The target was a bacterial DUF1203 domain-containing protein: MSYKVVPIPSEIARGVRETMRAPQYQHPAFADVAKGYGPCRQCLKTFVRDADERILFTYNSFENLSPLPLPGPVFIHKNECRAYDGDGFPPDLVALPLLFEGFGRDSELLIREPVEKDAIDAQLARIFASAGVRYVNIRNAEAGCFVARVDRA

The starting design was a 68-residue minibinder: GSIIERIARKIVRALKKADPKPPNAVEYLFAQVQREREEHGLSPSEAAQLLAVVAYLFRKLHSEFDNF

This is the structural model for those sequences.
């Protein structure tokens, strides 16, 4: 079984850079120099600490929920970067403390588990084989914030 | 500042004063935002603003949590 890791849509990232406002509720976004690893939710690479500029805003990773859950904080590079478009798991994410959350058709949480760094492909295959799982979100295991989505390819 | 900024500062200061400290500070801040949302009847837009300001202020005050 194959999968695709999907970053935040590029049009969302472009809009935030252009307006310095969040996509869903148009609240102000905040820029600073990175003091931690991120990652950037567009290119899915970690920041170069004390060098990369980043933008903090809130983003809702869920589709078609009613009521819509509270969007959580995310980072992107302030400067334009290329959306992750690889066929595998993003290399910069492998060493990070991450969770996989498997969701059903109505975005109900079915599975949540720590990412197994040495067996990511097998772990995702198993999660997607579980009854009802339609997609996976990757979250930071420490803070719980959204990183990227994983779809079946 | 705005009422949202005042509420956000209240939340961050409460975490600073917490004893014992919550085991996950970010989860604590999210829970506080939800409580304030319910208590003050905040719209989804206002709640998202509150969360963004909380995240920003918390990061400025506690750099070890720069990895959302």
């Amino acid at each position: 079984m194959s999968y695709k890791v999907v970053p935040i849509p590029s049009e969302i990232a472009r809009g935030v850079r252009e307006t310095m406002r969040a996509p869903q509720y148009q609240h102000p976004a905040f820029a600073d120099v990175a003091k931690g690893y991120g990652p950037c939710r567009q290119c899915l690479k970690t920041f170069v600490r004390d060098a990369d500029e980043r933008i903090l805003f809130t983003y809702n990773s869920f589709e078609n929920l009613s009521p819509l859950p509270l969007p959580g904080p995310v980072f992107i590079h302030k400067n334009e970067c290329r959306a992750y478009d690889g066929d595998g798991f993003p290399p910069d994410l492998v060493a990070l403390p991450l969770l996989f959350e498997g969701f059903g058709r109505d975005s109900e949480l079915l599975i949540r588990e720590p990412v197994e760094k040495d067996a990511i492909d097998a772990q995702l295959a198993r999660i997607f084989a579980s009854a009802g799982v339609r997609y996976v979100n990757i979250r930071n295991a420490e803070a719980g914030c959204f990183v990227a989505r994983v779809d079946r390819a | 500042g705005s009422i949202i900024e005042r509420i956000a500062r209240k939340i961050v200061r409460a975490l600073k004063k917490a004893d014992p400290k919550p085991p996950n500070a970010v989860e604590y801040l999210f829970a506080q935002v939800q409580r304030e949302r319910e208590e003050h009847g905040l719209s989804p837009s206002e709640a998202a603003q509150l969360l963004a300001v909380v995240a920003y202020l918390f990061r400025k005050l506690h750099s070890e949590f720069d990895n959302f």

The site on the target combined strand residues, including Leu56, Thr58, Pro73 and Phe75, with surrounding loops. Binder helix 3 lay across it, from target Tyr25 and His27 to the charged Asp32 and Arg54. Helix 2 touched target Pro73 and Ala143, while the binder's tail reached target Lys35, Tyr37 and Arg41. All structures and effects on binding described here were computed from a model's assessment of the interface, and none was measured.

The first candidate, R37D/A52R/D66E/F68M, ranked worse than the starting design, which remained the incumbent. It could not be placed reliably on the target, so its contacts offered no explanation. Previously, binder Ala52 had rested against target His27, Asp66 had formed a salt bridge with target Arg54, and Phe68 had covered target Pro73, Phe75 and Cys145.

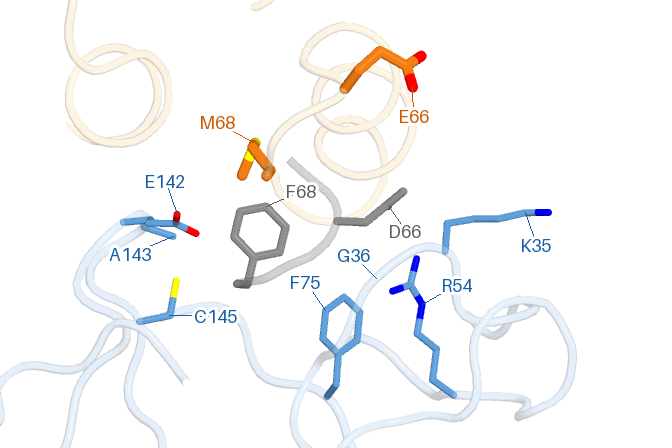
F68M and D66E, overlaid on the earlier pose near target Lys35, Arg54 and Phe75, with old side chains gray, new ones orange and target residues blue. Dashes in these pictures mark polar contacts in a single prediction; only those that persist from model to model count as bonds in the text.

R59M ranked better and became the incumbent. Arg59, on binder helix 3, had formed a salt bridge with target Asp32 but also sat near the positive charge of target Arg54. Methionine instead lay against target Leu56 and Phe75. Removing repulsion and adding hydrophobic contact probably outweighed the lost ion pair.

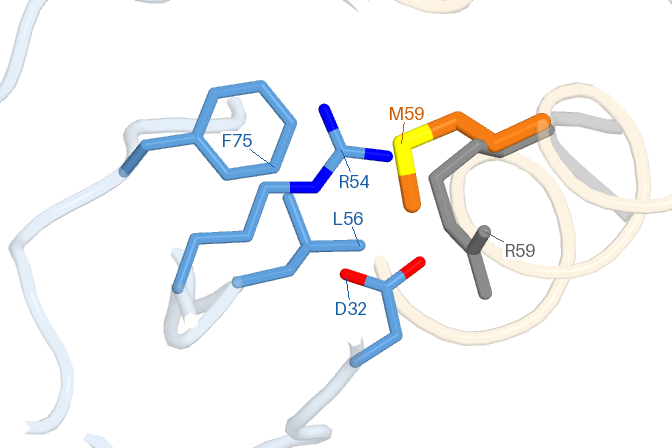
R59M beside target Asp32, Arg54, Leu56 and Phe75.

D66Q/F68M also ranked better and was carried forward. In binder helix 4, Gln66 replaced the salt bridge to target Arg54 with a neutral hydrogen bond, retaining its backbone bond there and its contact with target Lys35. The terminal Met68 kept a backbone bond to target Arg41 and contact with Pro73 and Cys145, but left Phe75. These modest differences did not reveal which mutation helped.

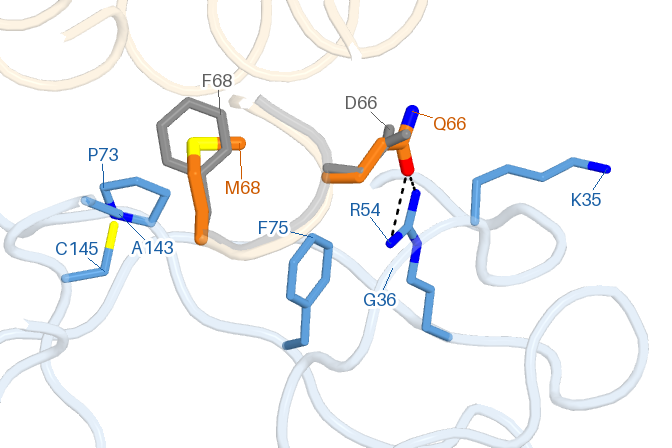
F68M and D66Q near target Lys35, Arg54, Pro73 and Cys145.

E5H/Q49F/L51V/Y56K ranked better still and took over. On binder helix 3, Gln49 had touched target His27, whereas Phe49 also covered target Pro28 and Phe30, a ring-rich patch suited to an aromatic side chain. Shortening binder Leu51 to valine exchanged target Leu70 and Pro73 for Thr58. Binder Lys56 kept target Phe30 but lost Leu56, and position 5 made no consistent contact. The broader reach of Phe49 was a plausible contributor, although it was not tested alone.

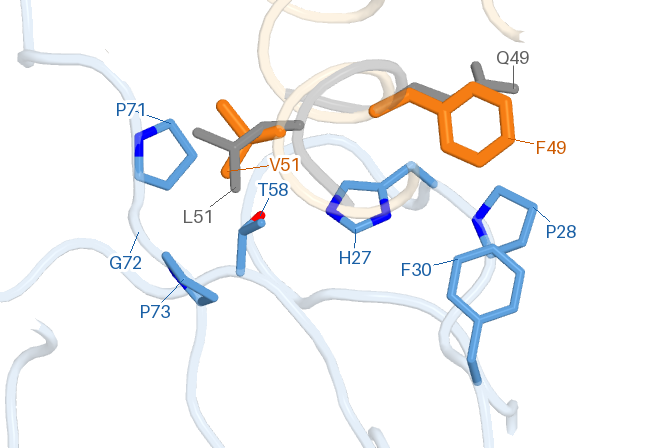
L51V and Q49F with target His27, Pro28, Phe30 and Thr58.

V51I/A55L ranked far worse and was dropped. Both helix 3 side chains grew: Ile51 added target Leu70 to Thr58, while Leu55 met target Pro73 just as alanine had. Binder Val33 lost target Leu70. The extra bulk may have disturbed the seating of a closely fitted helix.

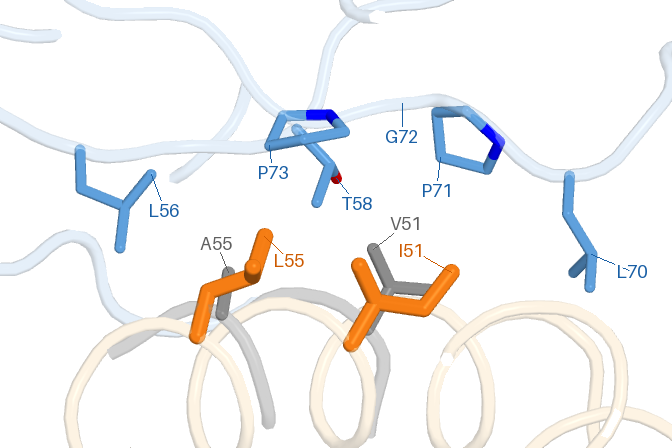
V51I and A55L against target Thr58, Leu70 and Pro73.

K17A/P23R/V26M/S45G ranked better, making it the new incumbent. On binder helix 2, Met26 covered target Pro73, Ala143, Gly144 and Cys145 as valine had, but lacked its backbone hydrogen bond to Ala143. Binder Gly45 only grazed target Tyr25, where serine had made fuller contact. Arg23 gave up proline's faint contact with target Glu142, and position 17 stayed off the interface. These contacts did not explain the gain.

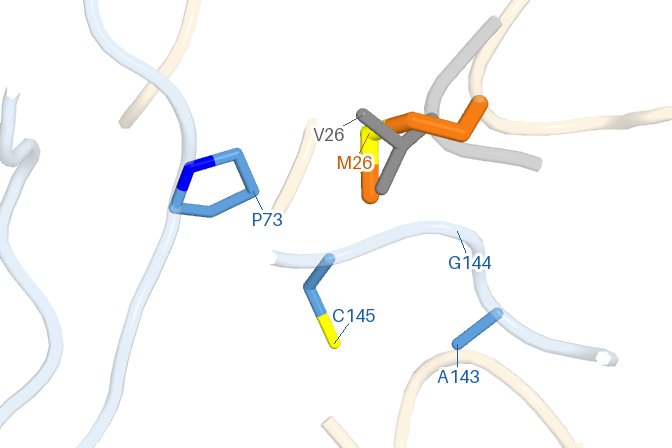
V26M beside target Pro73, Ala143, Gly144 and Cys145.

The single mutation A47F ranked far worse and was discarded. Alanine on binder helix 3 had just brushed target Leu70, while phenylalanine lay against Leu70 and Pro71. However, binder Phe30 and Ala48 both lost target Pro71, and Met26 lost target Gly144. The new ring apparently displaced its neighbours, showing how an added hydrophobic contact can come at a net cost.

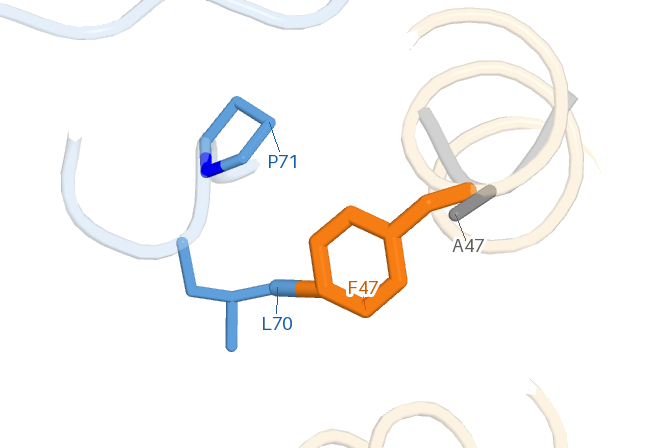
A47F next to target Leu70 and Pro71.

F30Y/A48G/A52I/M68R likewise ranked far below the incumbent. Binder Phe30, on helix 2, had covered target Leu70, Pro71 and Gly72; tyrosine shifted to Gly72 and Pro73. Gly48 lost alanine's fit against target Tyr25 and Pro71, while Ile52 pressed into a space around target His27, Leu56 and Thr58 that alanine had only skimmed. Binder Arg68 gained a salt bridge to target Glu142 but lost the backbone bond to Arg41 and contact with Pro73 and Phe75. The new interactions evidently failed to compensate, though no single mutation could be blamed.

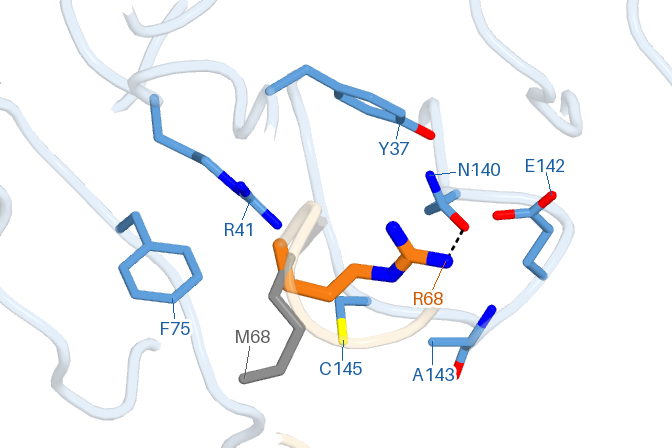
M68R among target Arg41, Phe75, Glu142 and Cys145.

With A47K/F49L, the design again ranked far worse. Binder Lys47 leaned on target Leu70, while Leu49 kept His27 but lost the ring's contact with target Pro28 and Phe30. Binder Val53 also lost target Phe30. Both crowding at position 47 and thinner coverage at 49 were plausible causes.

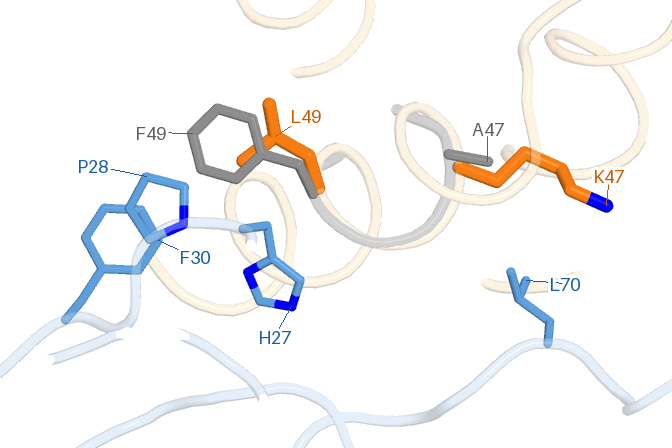
F49L and A47K with target His27, Pro28, Phe30 and Leu70.

The reversion M59R ranked worse, so methionine stayed. Binder Arg59 kept contact with target Phe75 and restored the salt bridge to Asp32, but again approached target Arg54. Binder Asn67 also lost its hydrogen bond to the target Tyr37 backbone, although other backbone bonds formed. The result supported the inference that a positive charge fitted this spot poorly.

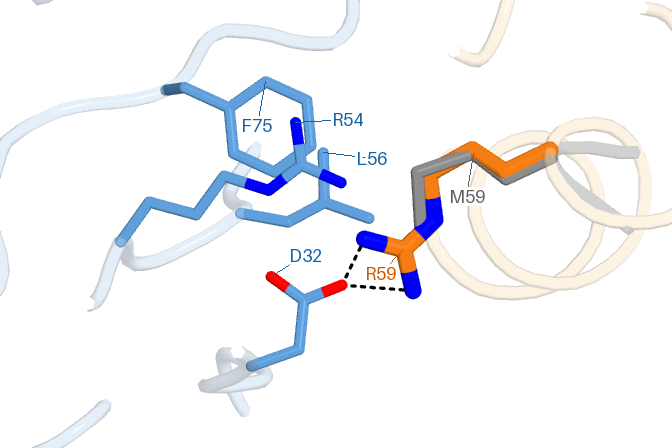
M59R near target Asp32, Arg54, Leu56 and Phe75.

F58L/E64K ranked about level with the incumbent, which was retained. Neither residue at binder position 58 engaged the target consistently. On helix 4, Glu64 had rested against target Glu142 and Ala143, which lysine only grazed. Reversing the charge beside an acidic residue produced no salt bridge and no evident benefit.

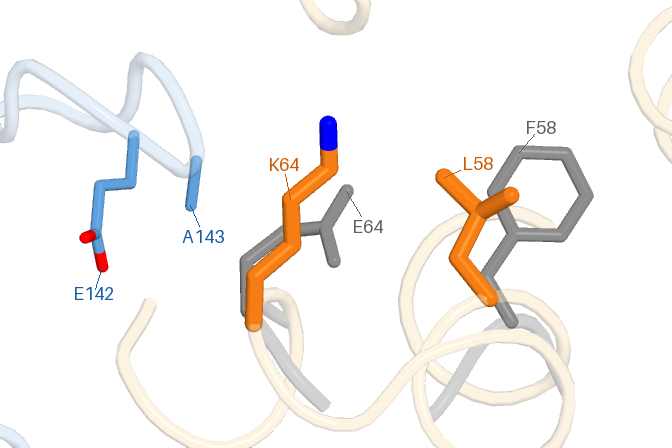
E64K and F58L, with target Glu142 and Ala143.

R37W/A48P ranked far worse and was set aside. Trp37, on binder helix 2, made fuller contact with target Leu70 than arginine had, and Pro48 retained alanine's partners, target Tyr25 and Pro71. Yet binder Pro44 lost target Tyr25, and Val53 lost target Phe30. Proline lacks a backbone amide hydrogen and may have distorted helix 3, although the bulky tryptophan could also have contributed.

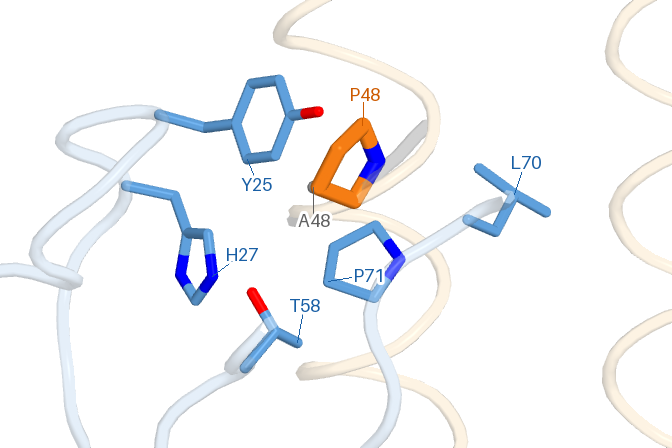
A48P beside target Tyr25 and Pro71.

F30L/F65E ranked worse, leaving the incumbent in place. Binder Leu30 scarcely reached target Leu70 and gave up the ring's contact with Pro71 and Gly72. On helix 4, Glu65 lost phenylalanine's light contact with target Phe75 and Ala143, and neighbouring Gln66 lost its backbone bond to target Arg54. Reduced nonpolar coverage was a likely cost.

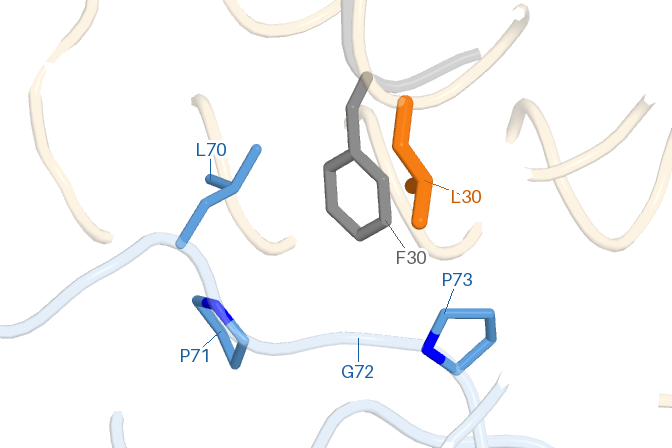
F30L near target Leu70, Pro71 and Gly72.

F30Y/A48G/E64A/N67S also ranked below the incumbent. Binder Tyr30 lost target Pro71, Gly48 lost target Tyr25, and Ala64 kept target Glu142 but not Ala143. Binder Ser67 still touched target Tyr37, but a backbone bond to Gly38 replaced asparagine's hydrogen bond to the Tyr37 backbone. Several small losses may have added up.

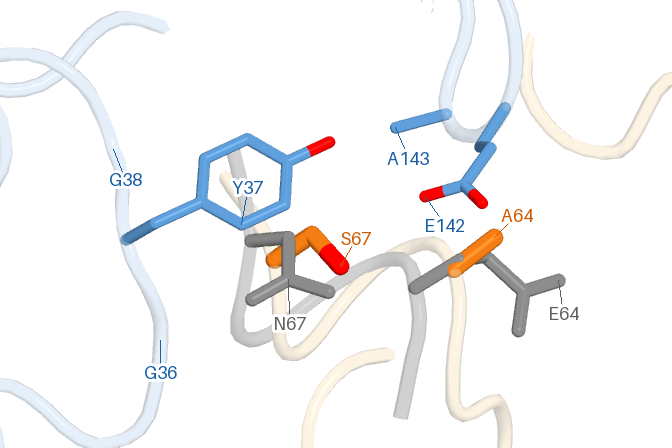
N67S and E64A with target Tyr37, Gly38, Glu142 and Ala143.

F30R/F49L/A55Y/E64H ranked far worse and was not kept. Binder Arg30 abandoned target Leu70, Pro71 and Gly72 and approached the like-charged target Arg139. Leu49 lost target Pro28, and His64 only brushed target Glu142. Binder Tyr55 extended beyond target Pro73 to Leu56, Phe75 and Cys145. Repulsion, lost aromatic contact and crowding could each have played a part.

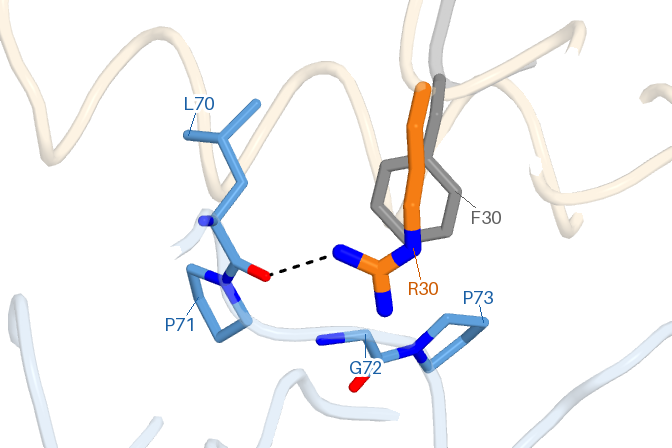
F30R beside target Leu70, Pro71, Gly72 and Pro73.

F49M/K56R/M59I/E64L ranked worse than the incumbent. Binder Met49 kept target His27 and Pro28 but missed Phe30, while Arg56 added target Leu56. Binder Ile59 still met target Phe75, and Leu64 only skimmed target Glu142 and Ala143. Although unchanged, binder Gln66 lost target Lys35 and its hydrogen bonds to Arg54, suggesting that the tail had shifted unfavorably.

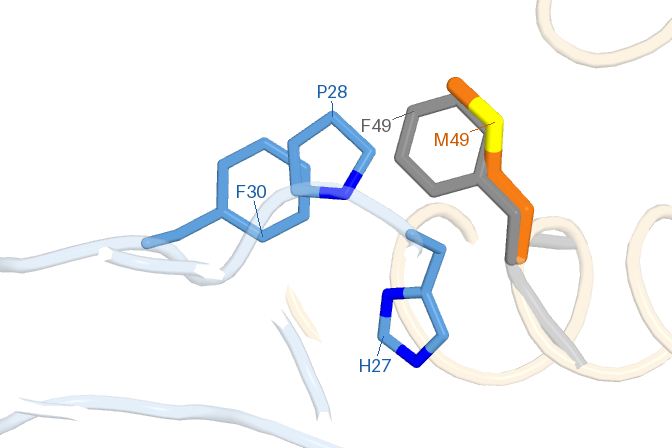
F49M against target His27, Pro28 and Phe30.

The best design overall therefore combined R59M, D66Q/F68M, E5H/Q49F/L51V/Y56K and K17A/P23R/V26M/S45G. It ranked far better than the start, and its interface was predicted with confidence.

Its sequence was: GSIIHRIARKIVRALKAADPKPRNAMEYLFAQVQREREEHGLSPGEAAFLVAVVAKLFMKLHSEFQNM

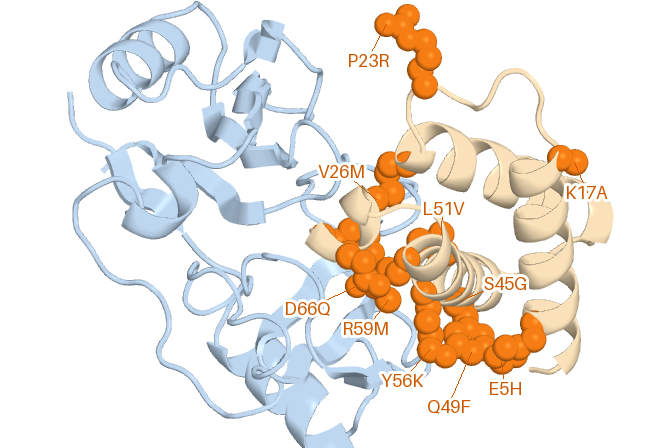
The final complex, with the target pale blue, the binder pale orange and side chains differing from the start as orange spheres.

Against this target, the predictions favored a close, largely nonpolar fit. Phenylalanine at binder position 30 covered target Leu70 to Gly72, and another at 49 covered target His27, Pro28 and Phe30. Every candidate replacing either ring ranked worse, though always with other mutations present. Methionines at binder positions 26 and 68 met target Pro73 and Cys145. At position 59, near target Phe75 and Arg54, methionine was preferred to arginine in both directions of the swap.

Along binder helix 3, the predictions favored small side chains: alanine at 47, 48 and 55, and valine at 51. In the tail, the best design used neutral amides, Gln66 and Asn67, to hydrogen-bond with target Arg54 and the Tyr37 backbone. The clearest things to avoid were a bulky ring at binder position 47 and arginine at 59. Mutations tested only in groups also argued against arginine at 30, glycine or proline at 48, and large residues at 52 and 55.